Client: A phenylalanine on one of the target's helices sits at the heart of this site. The target is a Sphingomonas TonB C-terminal domain-containing protein, with this sequence: MIALFLALQAAASVVAPPTDWSALPPLRLSTTPDYPALMTQFVHDEVAAGRCAAPPAVAGKVSIKVDMVVLISPSGDTLRIVPKAINCPTVEQFAAGVVQKAARGNLAGAPPASDSWYRTGMTLSW

The starting design is an 83-residue minibinder: GPSPEERALFSVFRAYVKLFAEIILFEQGVGPSDPLSEERIEAIAQEIVDIQKRTVSGVDPRLVEKVVRTAMAEFVEEYRAAQ

Predicted starting complex, target first:
């Protein structure tokens, strides 16, 4: 059981993520963050250790996508990030933290009028 | 003592802190041969704590902060030993 499943036990006023992510607006950032080779190496190592099952390579490249939803406040703050479970808890948490960091002070356009969920994702390939 | 889930999360947080510290230093233009000031160390640790508190739910935030700061101290020791 992953710590994310424990969220329901601890948070009395935490807004639950939506169950249908397909209708959410995409999170748009003013700059596209550059994710250095350190990020790719970490995910590669998790797959190599058997802690994460990657899909088969396509054209010699292995890719893992972590879809996420992000709760943004009217002040533009990231209140919460929830990665989609892909049975890779280390990679899920890593990707969520990277997106949270990338979004700080970096939203494109006006923040929402009220706390609002957006969808985003991170793809790591090697 | 801590549960198996808490021990697994502790292991993830240690690895996670090292990678995020390296990412933050990379973004700041700080190379592996540059010294780390105490002010920079504290700022990085606090940034990682803030990220983790907003990313992870259902874990005692005091435990999250303790784990992050312990792992950050280990990272700093390793960083300085490599110089």
């Amino acid at each position: 059981m992953i710590a994310l499943f424990l969220a329901l036990q601890a948070a009395a006023s935490v807004v639950a993520p939506p169950t249908d992510w397909s209708a959410l607006p995409p999170l748009r950032l003013s700059t596209t963050p550059d994710y250095p080779a350190l990020m790719t190496q970490f995910v590669h190592d998790e797959v190599a250790a058997g802690r994460c099952a990657a899909p088969p390579a396509v054209a010699g490249k292995v890719s893992i996508k972590v879809d996420m939803v992000v709760l943004i406040s009217p002040s533009g703050d990231t209140l919460r990030i929830v990665p989609k479970a892909i049975n890779c808890p280390t990679v899920e948490q890593f990707a969520a933290g990277v997106v949270q960091k990338a979004a700080r002070g970096n939203l494109a356009g006006a923040p929402p009028a009220s706390d609002s969920w957006y969808r985003t994702g991170m793809t790591l390939s090697w | 003592g801590p549960s198996p889930e808490e021990r697994a999360l502790f292991s993830v947080f240690r690895a996670y802190v090292k990678l995020f510290a390296e990412i933050i230093l990379f973004e700041q233009g700080v190379g592996p041969s540059d010294p780390l000031s105490e002010e920079r160390i504290e700022a990085i640790a606090q940034e990682i704590v803030d990220i983790q508190k907003r990313t992870v739910s259902g874990v005692d935030p005091r435990l999250v902060e303790k784990v992050v700061r312990t792992a950050m101290a280990e990272f700093v020791e390793e960083y300085r030993a490599a110089q």

Consultant: That residue is the target's Phe94, which lies against the binder's first helix. All structures and binding effects here are computed predictions, not experimental measurements.

Client: The first step is E27V, in that helix. The binder's Glu27 forms a salt bridge with target Lys101. What happens?

Consultant: The variant underperforms the start in silico and is dropped. No reliable binding arrangement emerges, so the lost charge pairing is only a plausible cause.

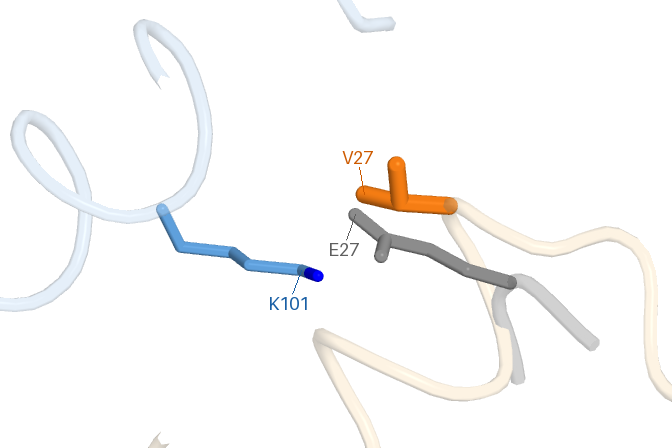
E27V beside target Lys101, with the old side chain gray, the new one orange and target residues blue. Each close-up shows one of several predicted models, with close polar atoms joined by dashes; the discussion ignores those that don't recur across predictions.

Client: What about E22Y? Glu22, also in the first helix, only grazes target Leu38.

Consultant: It also underperforms in silico, leaving the start as the current lead. The binder cannot be placed with confidence, and the faint original contact doesn't explain why.

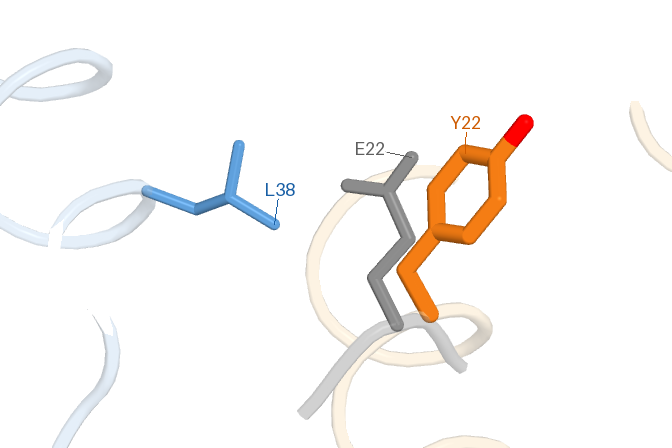
E22Y near target Leu38.

Client: R54I is in the second helix. Arg54 makes a backbone-to-backbone hydrogen bond with target Ile81 and lies near target Arg104.

Consultant: This outperforms the start by a wide margin in silico and becomes the current lead. Ile54 keeps the backbone bond and nestles against the target's Thr78, Leu79, Arg80, Ile81 and Gln100. Binder Thr55 gains hydrogen bonds to target Gln93, and binder Val12 reaches target Pro89. Trading repulsion between positive charges for nonpolar packing probably explains the gain.

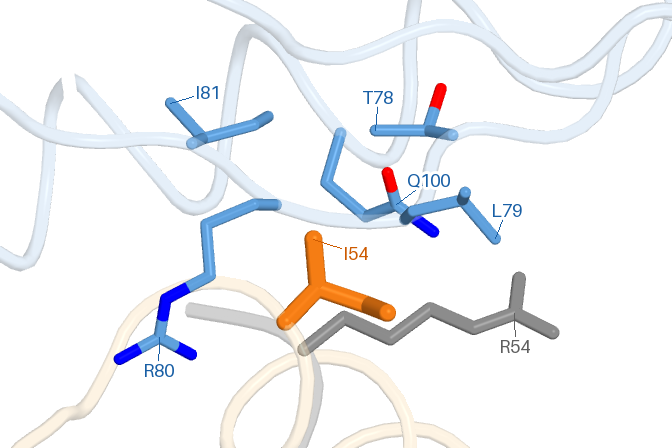
R54I with target Thr78, Leu79, Arg80, Ile81 and Gln100.

Client: And F13L? Phe13, in the first helix, rests on target Gln93.

Consultant: In silico it underperforms the current lead, so Phe13 stays. Leu13 finds no lasting contact, and binder Ile54 loses its backbone bond and its packing with target Leu79 and Arg80. The binder may shift away from that strand in this version.

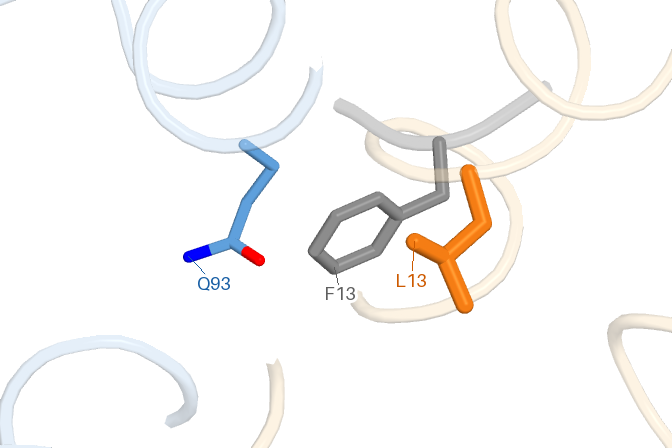
F13L beside target Gln93.

Client: Y16P puts proline in the first helix, where Tyr16 touches target Gln93 and Phe94.

Consultant: Proline outperforms tyrosine in silico and is carried forward. It sits against the target's Phe42, Thr90 and Phe94, while binder Ile23 also reaches Phe94. Proline often strains a helix, but its compact ring may fit this surface more closely.

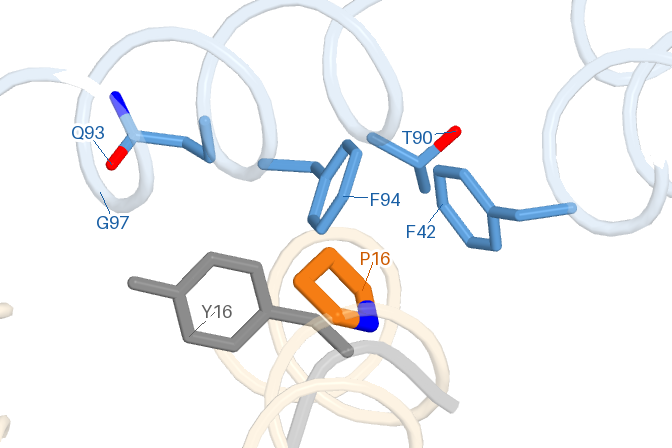
Y16P among target Phe42, Thr90, Gln93, Phe94 and Gly97.

Client: E22K reverses a charge where Glu22 just brushes target Leu38. Does it matter?

Consultant: The two tie in silico, and Glu22 remains. Lysine is equally marginal against Leu38, which suggests neither charge has much to act on here.

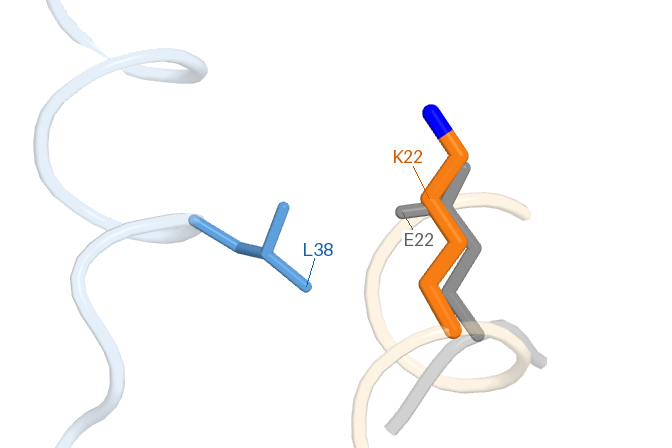
E22K near target Leu38.

Client: How about L19Y? Leu19, in the first helix, lies against target Leu38, Phe42 and Phe94.

Consultant: It outperforms the current lead in silico and replaces it. Tyr19 keeps both phenylalanines, meets target Gln41 and hydrogen-bonds to target Asp45, while binder Glu22 settles onto Leu38. A ring with a polar tip may suit the edge of this nonpolar patch, though the gain could also come from removing leucine.

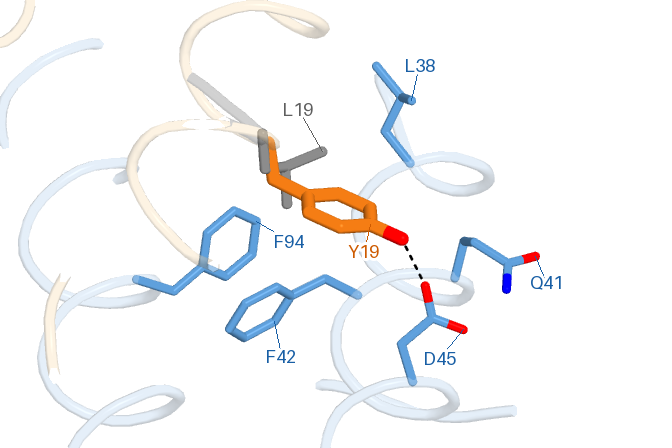
L19Y with target Leu38, Gln41, Phe42, Asp45 and Phe94.

Client: The next step repeats E22K, with Glu22 now resting against target Leu38.

Consultant: This time lysine outperforms glutamate in silico and is kept. It touches Leu38 too, so the contacts don't explain the difference. Perhaps, with Tyr19 present, its longer hydrocarbon stem fits better.

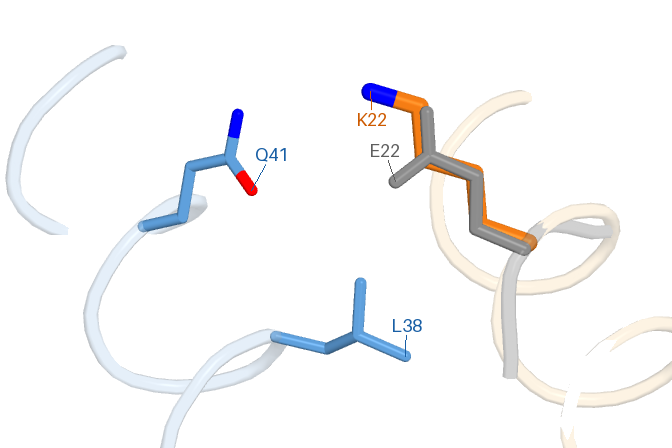
E22K with target Leu38 and Gln41.

Client: And Y19Q? Tyr19 hydrogen-bonds to target Gln41 and Asp45 and leans on target Phe42 and Phe94.

Consultant: The result is about level in silico, so Tyr19 stays. Gln19 touches both phenylalanines and hydrogen-bonds to the backbone of target Leu38. The aromatic ring appears dispensable.

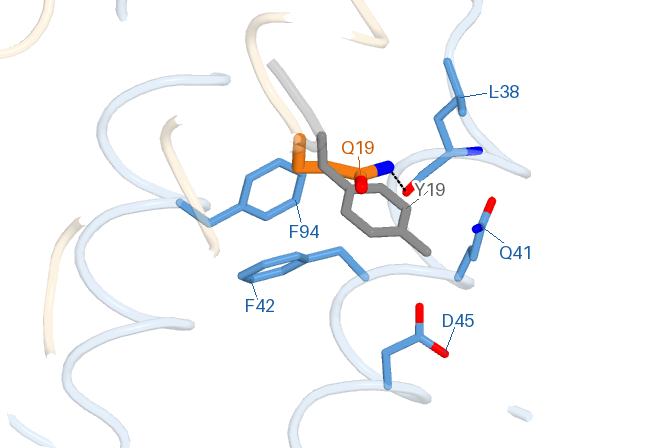
Y19Q with target Leu38, Gln41, Phe42, Asp45 and Phe94.

Client: K22A, F26L and I54V come together. Lys22 touches target Leu38, first-helix Phe26 touches target Tyr35, and Ile54 covers target Thr78 through Ile81 plus Gln100.

Consultant: Together they match the current lead in silico and aren't adopted. Ala22 hardly reaches Leu38, Leu26 moves to target Pro36, and Val54 keeps Leu79, Gln100 and the backbone bond. Binder Ile23 shifts onto target Pro36 and Met39, possibly offsetting the lost packing.

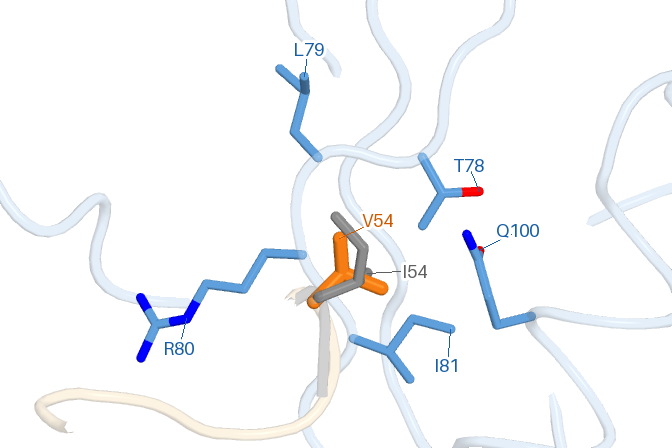
I54V with target Thr78, Leu79, Arg80, Ile81 and Gln100.

Client: What of V12A, Y19N and E47F? First-helix Val12 touches target Pro89 and Gln93, Tyr19 sits as before, and second-helix Glu47 pairs with target Lys101.

Consultant: That combination underperforms in silico and is set aside. Ala12 keeps only Pro89, Asn19 makes the contacts Gln19 does, and Phe47 lies against target Lys101 and Arg104. Removing an acid beside those positive charges may hurt, but no edit can be singled out.

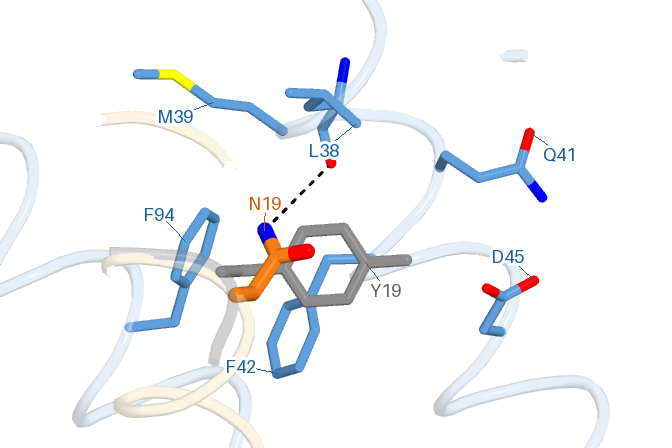
Y19N with target Leu38, Met39, Gln41, Phe42, Asp45 and Phe94.

Client: Next come F13L, F20L and V56A. Phe13 rests on target Gln93, first-helix Phe20 on target Phe94, Gly97 and Val98, and Val56, in a loop, skims Gln93.

Consultant: The set outperforms the current lead in silico, and all three edits carry forward. Leu13 now holds Gln93, Leu20 keeps Gly97 and Val98, and Ala56 stays peripheral. Target Lys101 gains contact with binder Ile24 and loses its bridge to binder Glu47. A smaller residue at 20 might let the helices settle differently, but its effect isn't isolated.

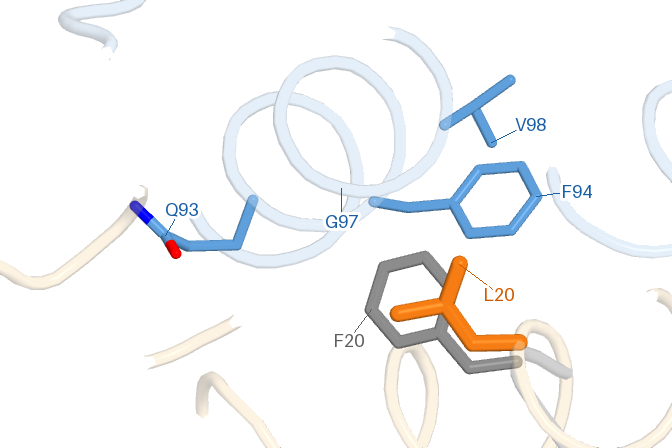
F20L with target Gln93, Phe94, Gly97 and Val98.

Client: What does V12S do, given that Val12 touches target Pro89 and Gln93?

Consultant: It makes little difference in silico, and valine is retained. Serine keeps only Pro89, suggesting the Gln93 contact from here adds little.

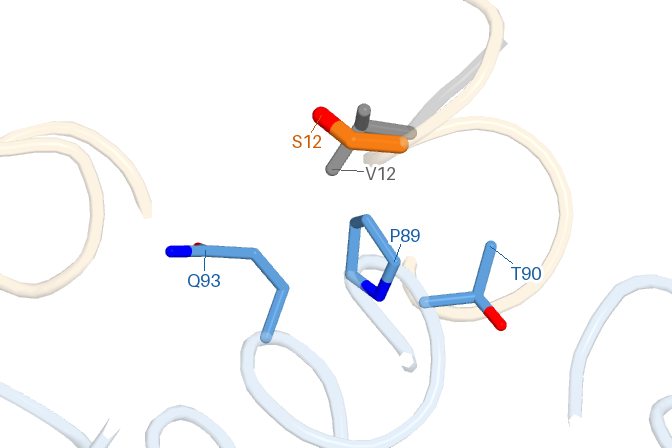
V12S near target Pro89, Thr90 and Gln93.

Client: L13F restores phenylalanine where Leu13 meets target Gln93.

Consultant: The designs are comparable in silico, so Leu13 stays. Phenylalanine touches Gln93 as well. The earlier joint gain therefore probably comes from F20L, V56A or both.

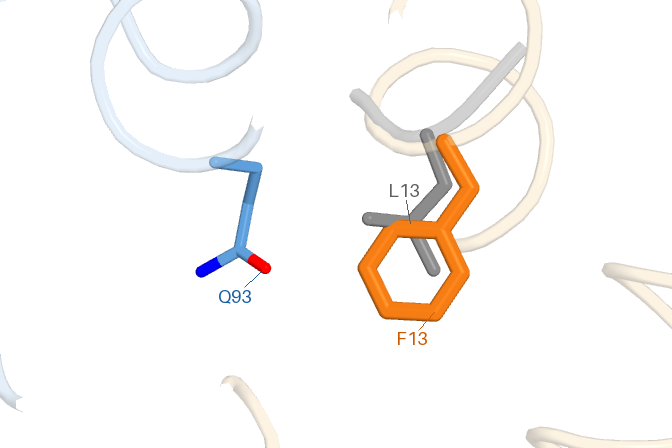
L13F beside target Gln93.

Client: And E47D? Glu47 now lies against target Arg104 and forms a salt bridge with it.

Consultant: Aspartate draws level in silico and isn't taken up. It preserves the bridge without the packing, so charge seems to matter more than length.

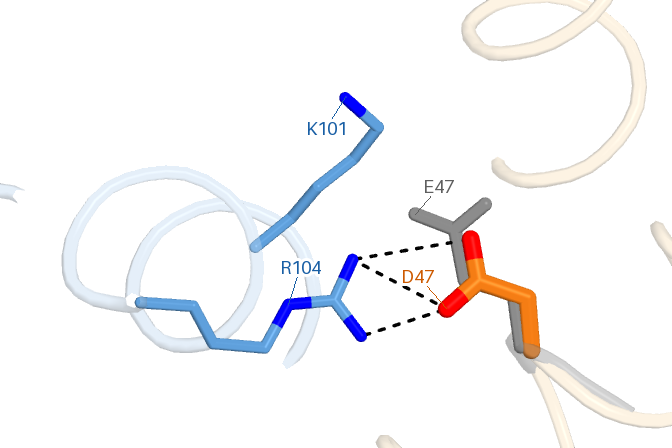
E47D with target Lys101 and Arg104.

Client: Consider F26H, Q52V and V59E. Phe26 covers target Tyr35 and Leu38, second-helix Gln52 grazes target Gln93, and loop residue Val59 has no stable target contact.

Consultant: Performance is essentially unchanged in silico, and the current lead stands. His26 keeps Leu38, Val52 and Glu59 stay on the sidelines, and binder Glu47 regains its bridge to target Lys101. Small effects may cancel.

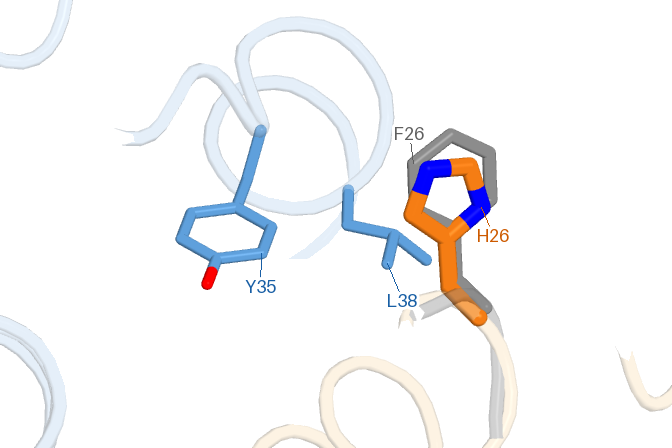
F26H with target Tyr35 and Leu38.

Client: Y19G removes the side chain that touches target Gln41, Phe42 and Phe94 and bonds to target Asp45.

Consultant: Glycine keeps pace with tyrosine in silico, and Tyr19 stays. Gly19 scarcely reaches the phenylalanines, but binder Ala15 meets Phe42 and binder Glu47 pairs with target Lys101. These may compensate, and the tie cautions against crediting tyrosine's earlier gain to its hydrogen bond.

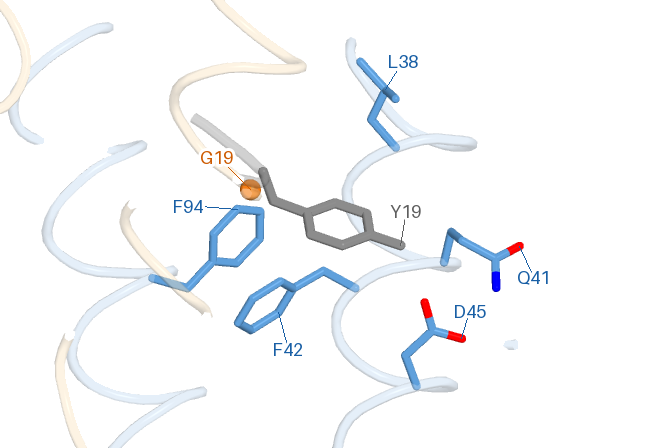
Y19G with target Leu38, Gln41, Phe42, Asp45 and Phe94.

Client: Which design comes out best overall?

Consultant: The one carrying F13L, Y16P, L19Y, F20L, E22K, R54I and V56A. It far outperforms the start in silico, with a confidently predicted interface: GPSPEERALFSVLRAPVKYLAKIILFEQGVGPSDPLSEERIEAIAQEIVDIQKITASGVDPRLVEKVVRTAMAEFVEEYRAAQ

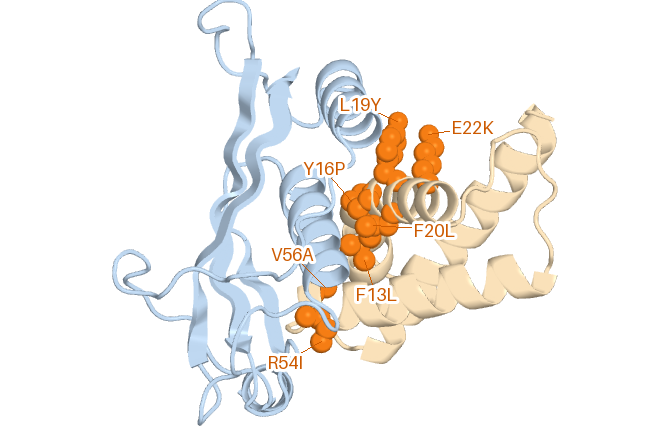
The final complex, with the target pale blue, the binder pale orange and side chains that differ from the start as orange spheres.

Client: So what does this target want from a binder?

Consultant: The predictions favor nonpolar cover for the target's helical face around Phe42, Phe94, Gly97 and Val98, supplied by the binder's Pro16, Leu20, Ile23 and Ile51. The clearest preference is for a branched nonpolar residue at binder position 54, with its backbone bonded to target Ile81. Nearby, binder Thr55 and Ser57 hydrogen-bond to target Gln93 and Arg80.

They also favor an acid at binder position 27, and probably at 47, facing target Lys101 and Arg104. Binder position 19 is tolerant, with glutamine and glycine matching tyrosine, while preferences at 13 and 22 depend on the surrounding sequence. The choices they argue against are arginine at 54, valine at 27 and tyrosine at 22.